# Reading a minibinder's interface with an arylesterase

A proline on a loop, flanked by other nonpolar side chains and ringed by charged ones, marks this site on a Bacteroidota arylesterase. The binder is a 64-residue helical miniprotein. None of these binders was made or tested: all structures and binding effects are computed.

Target sequence: MLFFGNSLTAGLGVEPEEAFPALVGQKIDSAGLGYTVVNAGLSGETTAGGRSRVGWVLRQPVDVFVLELGGNDGLRGLPLTDTRRNLQAIIDTVRRISPQTQIVLAGMQIPPNLGADYATQFKQTYIDLARENKLVLIPFLLEGVGGVAKLNQPDGIHPTPAGHRLIARTVWDILQPLLKQPVATKAL

Starting binder: MTLEEMLKEFKRASKEGDEDRMHDIQIELVLQYFDNLSKLSPEEKKKYKEYHRKMMRIYQKFKQ

The binder's second and third helices face the target. Each step makes one change to the current lead, initially the starting design.

## D24->Y

Binder D24, on helix 2, grazes target R131. Claim: the D24->Y variant is predicted to bind better than the current lead. Agree or disagree?

Result: Disagree; it is predicted to bind worse. No reliable pose emerges. Losing a negative charge near the arginine may contribute.

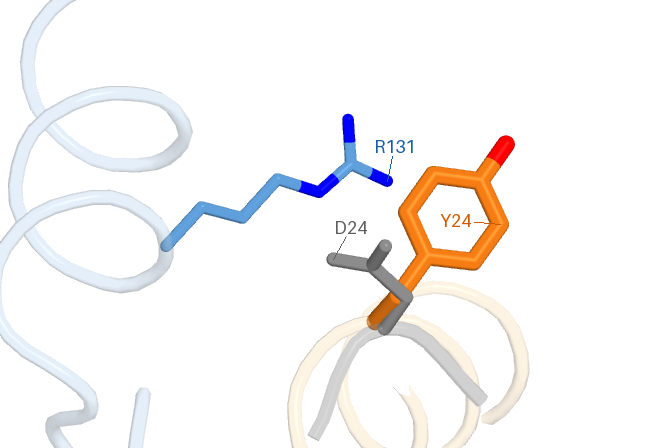
D24->Y beside target R131, with the old side chain gray, the new one orange and target residues blue. In every panel, a dashed line is a polar contact in that particular model; only those that persist from model to model count as bonds in the text.

## I27->V

Binder I27, on helix 2, rests against target R131 and L137. With I27->V, is predicted binding tightened or loosened?

Result: Loosened, and greatly. The pose becomes uncertain. Valine, one carbon shorter, probably leaves a gap in the packing.

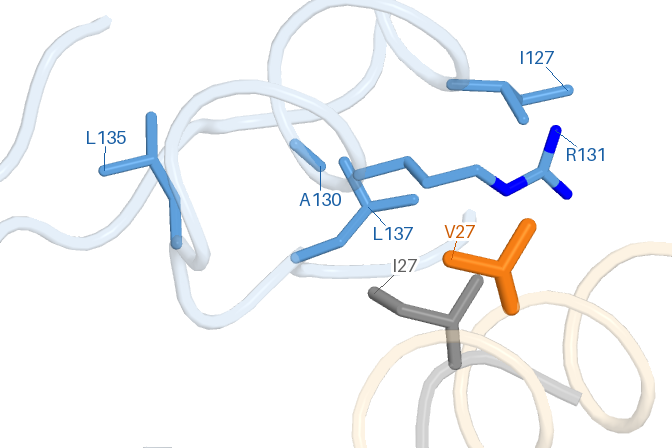
I27->V with target I127, R131 and L137.

## E19->Q

Binder E19, on helix 2, brushes target K134. If you tried E19->Q, what would you anticipate for binding?

Result: A predicted decline. Glutamine keeps no steady contact with the target. Neutralizing the acid may remove a loose attraction to the lysine.

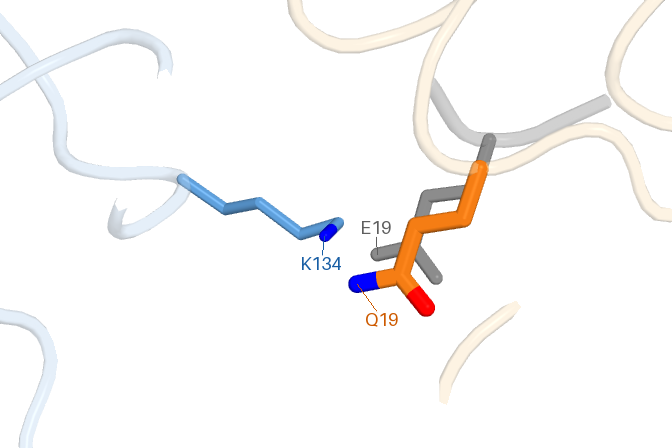
E19->Q beside target K134.

## L31->I

Binder L31, on helix 2, lies against target I127 and P139. Would L31->I tighten or loosen the modelled grip?

Result: Loosen it sharply. The binder has no dependable placement. Isoleucine branches next to the backbone, which may suit both the helix and this surface less well.

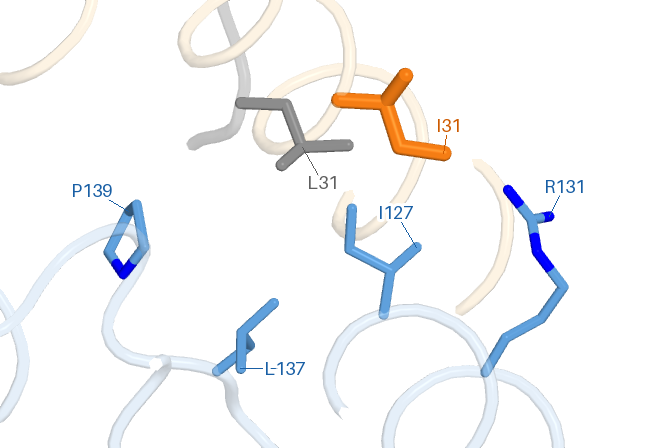
L31->I with target I127 and P139.

## D35->A

Binder D35, on helix 2, only just reaches target K123. Claim: D35->A improves predicted binding. Agree or disagree?

Result: Disagree; the prediction is far worse. The pose is unresolved. Lost charge attraction is plausible, but so faint a contact hardly explains the size of the drop.

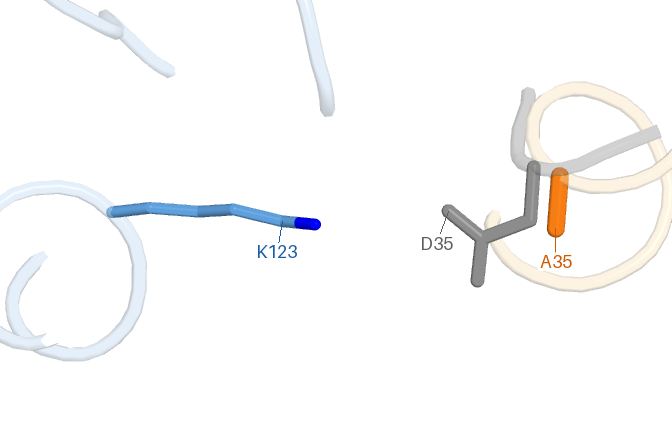
D35->A beside target K123.

## Q26->H

Binder Q26, on helix 2, skims target L135. With Q26->H, is modelled binding tightened or loosened?

Result: Loosened, by the look of it. Histidine meets target V136 and hydrogen-bonds to the backbone of L137, so the contacts do not explain the decline.

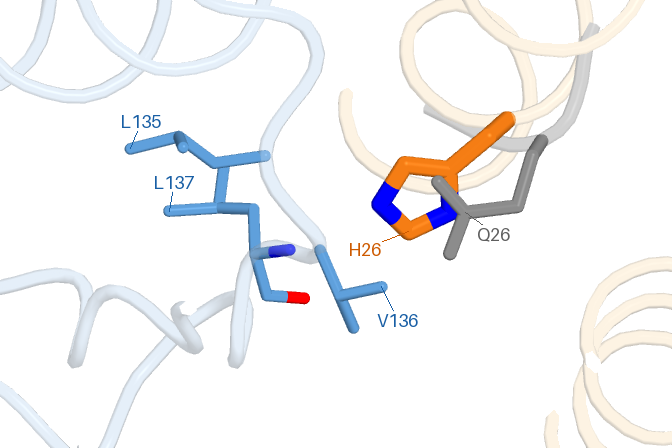
Q26->H with target L135, V136 and L137.

## V30->I

Binder V30, on helix 2, sits against target P139. If you tried V30->I, what outcome would you anticipate?

Result: A predicted improvement, and this variant becomes the current lead. Isoleucine keeps P139 and also reaches target I174. Its extra carbon probably fills spare nonpolar space.

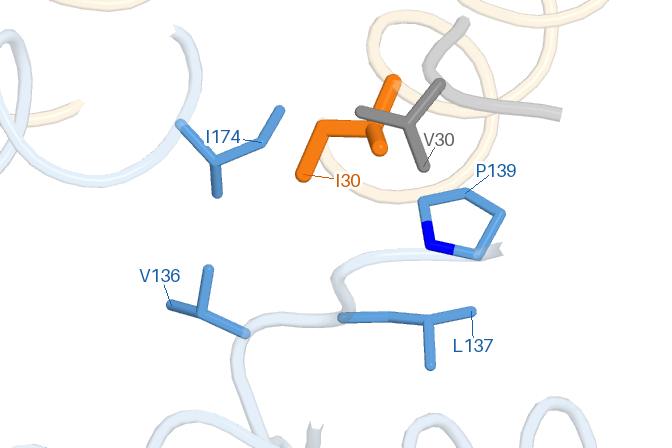
V30->I with target P139 and I174.

## Q26->E

In the current lead, binder Q26 lightly touches target V136 and L178. Would Q26->E tighten or loosen the predicted grip?

Result: Loosen it greatly. No trustworthy pose is found. A charge beside these nonpolar residues is probably costly to shield from water.

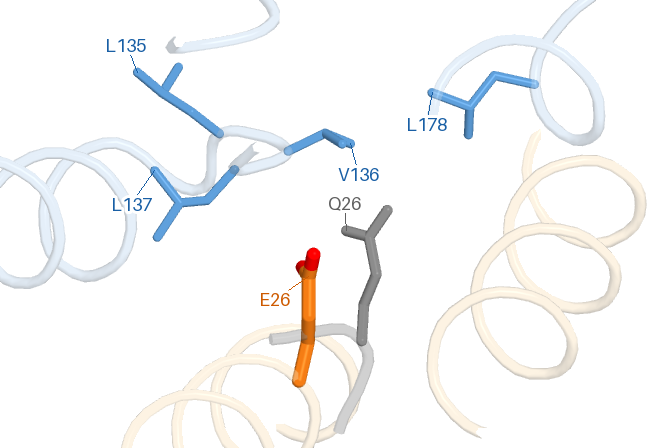
Q26->E with target V136 and L178.

## Q60->T

Binder Q60, on helix 3, leans on target K180. Claim: the Q60->T variant is a better predicted binder. Agree or disagree?

Result: Disagree; it is computed to bind far worse. Its placement is uncertain. Threonine may be too short to reach the target, and it favors helices less than glutamine does.

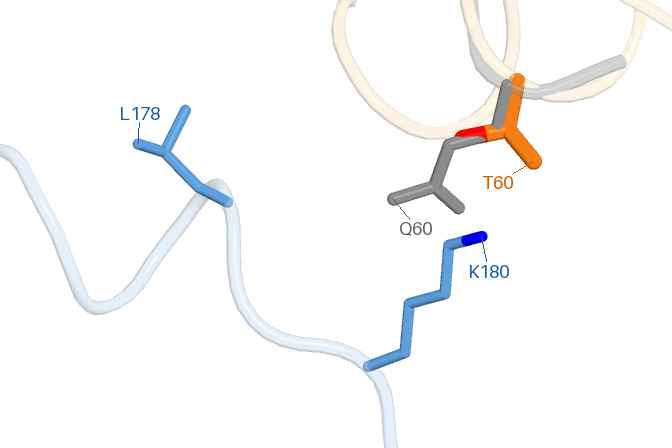
Q60->T near target L178 and K180, with the variant laid onto the earlier pose.

## H23->Q

Binder H23, on helix 2, nestles against target R131, K134 and L135, and hydrogen-bonds to the L135 backbone. With H23->Q, is predicted binding tightened or loosened?

Result: Loosened by a wide margin. The model settles on no clear pose. Glutamine can hydrogen-bond too, but probably cannot match the fit of a flat, rigid ring.

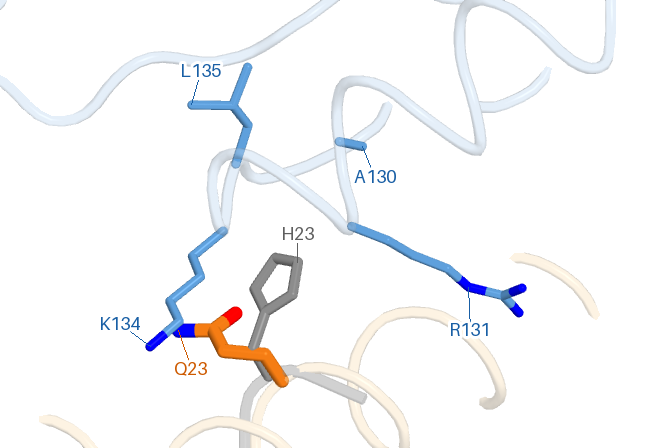
H23->Q with target R131, K134 and L135.

## L31->P

Binder L31 contacts target I127 and P139. If you tried L31->P, what would you anticipate for binding?

Result: A steep predicted decline. The pose is unreliable. Proline lacks the backbone hydrogen a helix needs and likely distorts helix 2. Like isoleucine, it also gives up leucine's shape.

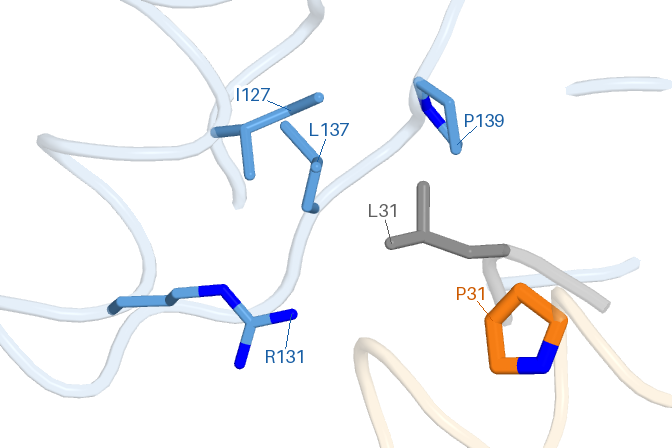
L31->P near target I127 and P139, with the variant laid onto the earlier pose.

## Q26->Y

Binder Q26 sits at the fringe of target V136 and L178. Would Q26->Y tighten or loosen the modelled grip?

Result: Neither, likely, so the current lead stays. Tyrosine rests against V136 without a predicted benefit. There seems to be room for a ring, though neither tyrosine nor histidine improves on glutamine.

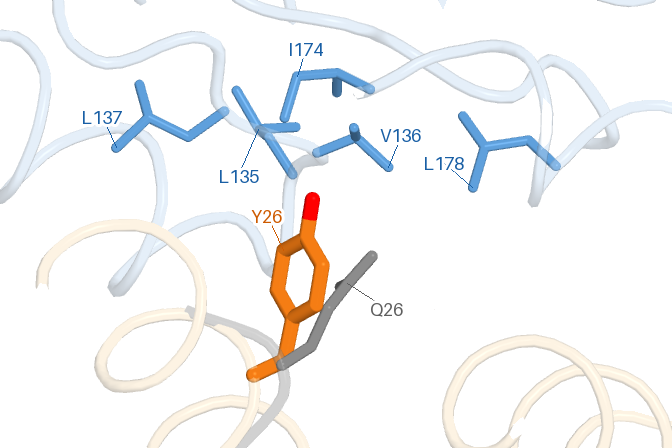
Q26->Y with target V136 and L178.

## M56->L

Binder M56, on helix 3, lies against target P177 and L178. Claim: M56->L gives better predicted binding. Agree or disagree?

Result: Agree, and the change is carried forward. Leucine keeps those partners and adds target V136 and I174, suggesting that its compact branch fits this nonpolar hollow better.

The pose also shifts. Binder I30 trades target I174 for L137, and binder Y33 now touches and hydrogen-bonds to target E143. Binder L31 leaves target P139, and binder F34 leaves target T170. The gain may partly reflect this reseating.

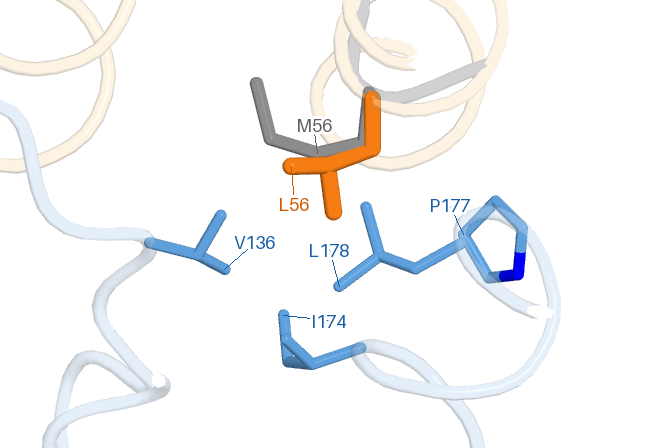
M56->L with target V136, I174, P177 and L178, with the old binder laid onto the new pose.

## Y33->H

Binder Y33, on helix 2, lies along target E143 and hydrogen-bonds to it. With Y33->H, is computed binding tightened or loosened?

Result: Loosened severely. No convincing pose remains. The shorter histidine probably cannot reach the glutamate as tyrosine's hydroxyl does.

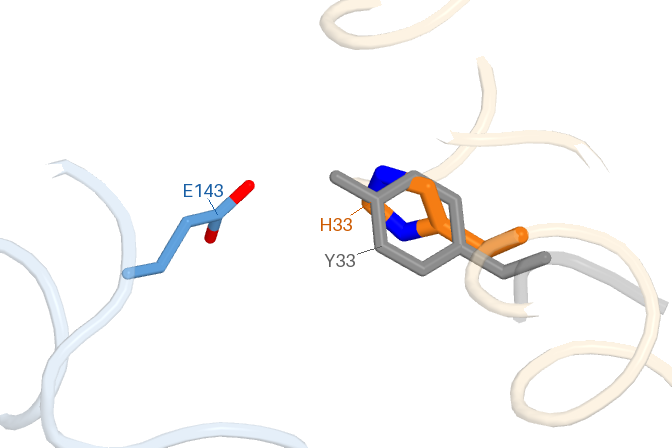
Y33->H beside target E143.

## H52->Y

Binder H52, on helix 3, now rests on target P139. If you tried H52->Y, what outcome would you anticipate?

Result: A predicted improvement, making this the current lead. Tyrosine keeps P139, adds target I174 and hydrogen-bonds to the backbone of target L137. Binder I27 also gains contact with target I127. A larger ring with a polar tip seems to suit a nonpolar patch bordered by exposed backbone.

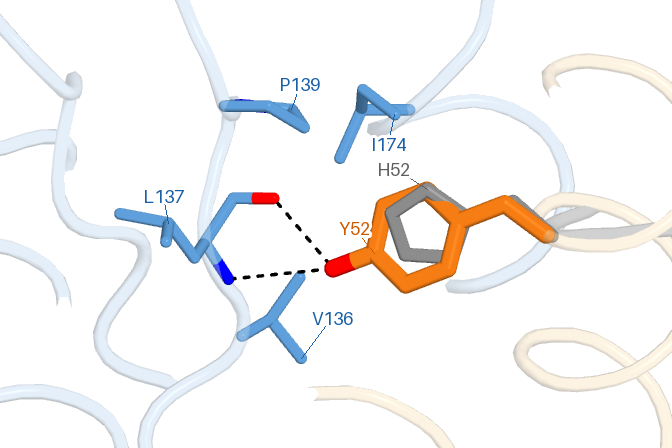
H52->Y with target L137, P139 and I174.

## I30->R

Binder I30 fits against target L137 and P139. Would I30->R tighten or loosen the predicted grip?

Result: Loosen it drastically. The pose cannot be trusted. Arginine probably forces a long, charged side chain into a spot suited to isoleucine's compact hydrocarbon.

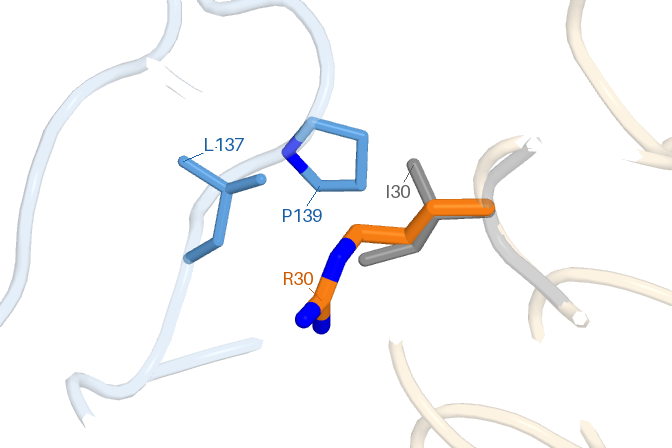
I30->R near target L137 and P139, with the variant laid onto the earlier pose.

## R53->A

Binder R53, on helix 3, lies against target D173, forms a salt bridge with it and hydrogen-bonds to its backbone and to target Q176. Claim: R53->A improves predicted binding. Agree or disagree?

Result: Disagree; the prediction is about equal, and arginine stays. Alanine merely grazes target D173 and P177. The lost polar bonds may add little because water competes for them.

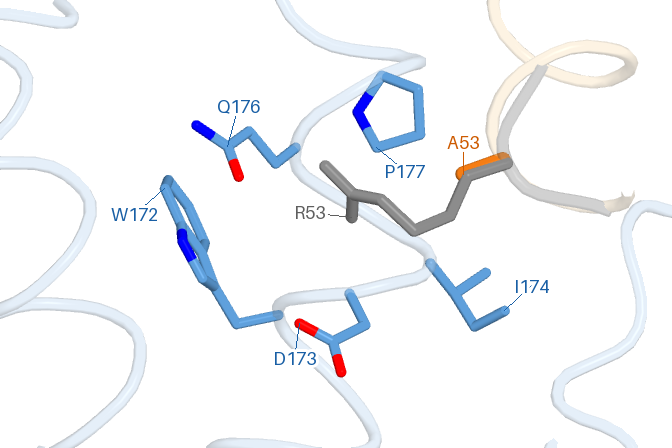
R53->A with target D173, Q176 and P177.

## L56->M

Binder L56 sits among target V136, I174, P177 and L178. With L56->M, now alongside binder Y52, is modelled binding tightened or loosened?

Result: Loosened, by the look of it. Methionine loses I174. Binder Y59 gains target V136, but binder Q60 loses its hydrogen bond to the backbone of target L178. Leucine again appears to fill the hollow better.

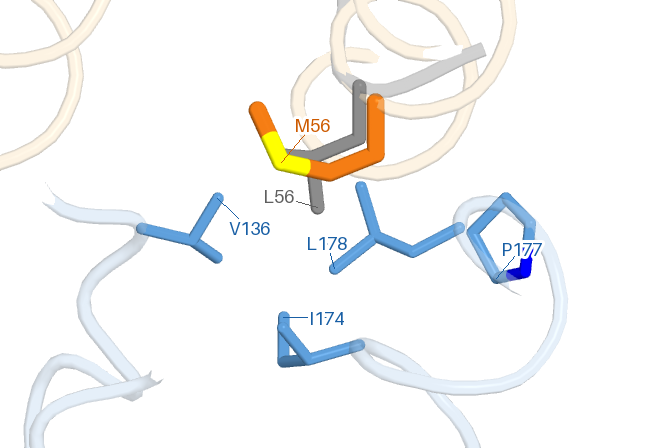
L56->M with target V136, I174, P177 and L178.

## The resulting design

The best design carries V30->I, M56->L and H52->Y. It is predicted to bind far better than the start, with a confidently modelled interface.

Final binder: MTLEEMLKEFKRASKEGDEDRMHDIQIELILQYFDNLSKLSPEEKKKYKEYYRKMLRIYQKFKQ

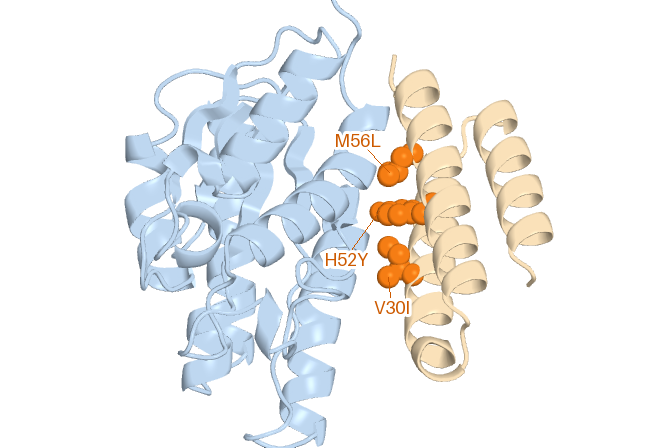
The whole final complex, with the target pale blue, the binder pale orange and side chains that differ from the start as orange spheres.

## What this target wants

The predictions favor closely fitted nonpolar side chains at the center: binder I30 on target L137 and P139, and binder L56 among target V136, I174, P177 and L178. Binder I27 and L31 cover target I127, and both fare badly with even conservative replacements. Binder F34 also contacts target I127, P139 and F140, though no step probes it.

Tyrosine is favored at binder positions 52 and 33, where it combines packing with a hydrogen bond, to the target's L137 backbone and to E143 respectively. Toward the edges, the predictions favor keeping binder H23 and Q60, along with the acids E19, D24 and D35 near the target's positive side chains. Binder R53 appears dispensable despite its polar bonds, and position 26 accepts glutamine or tyrosine.

The changes to avoid, on these predictions, are a charge at binder position 26 or 30, proline within helix 2, and shorter side chains at 27, 33 or 60. Added contacts alone do not guarantee better predicted binding.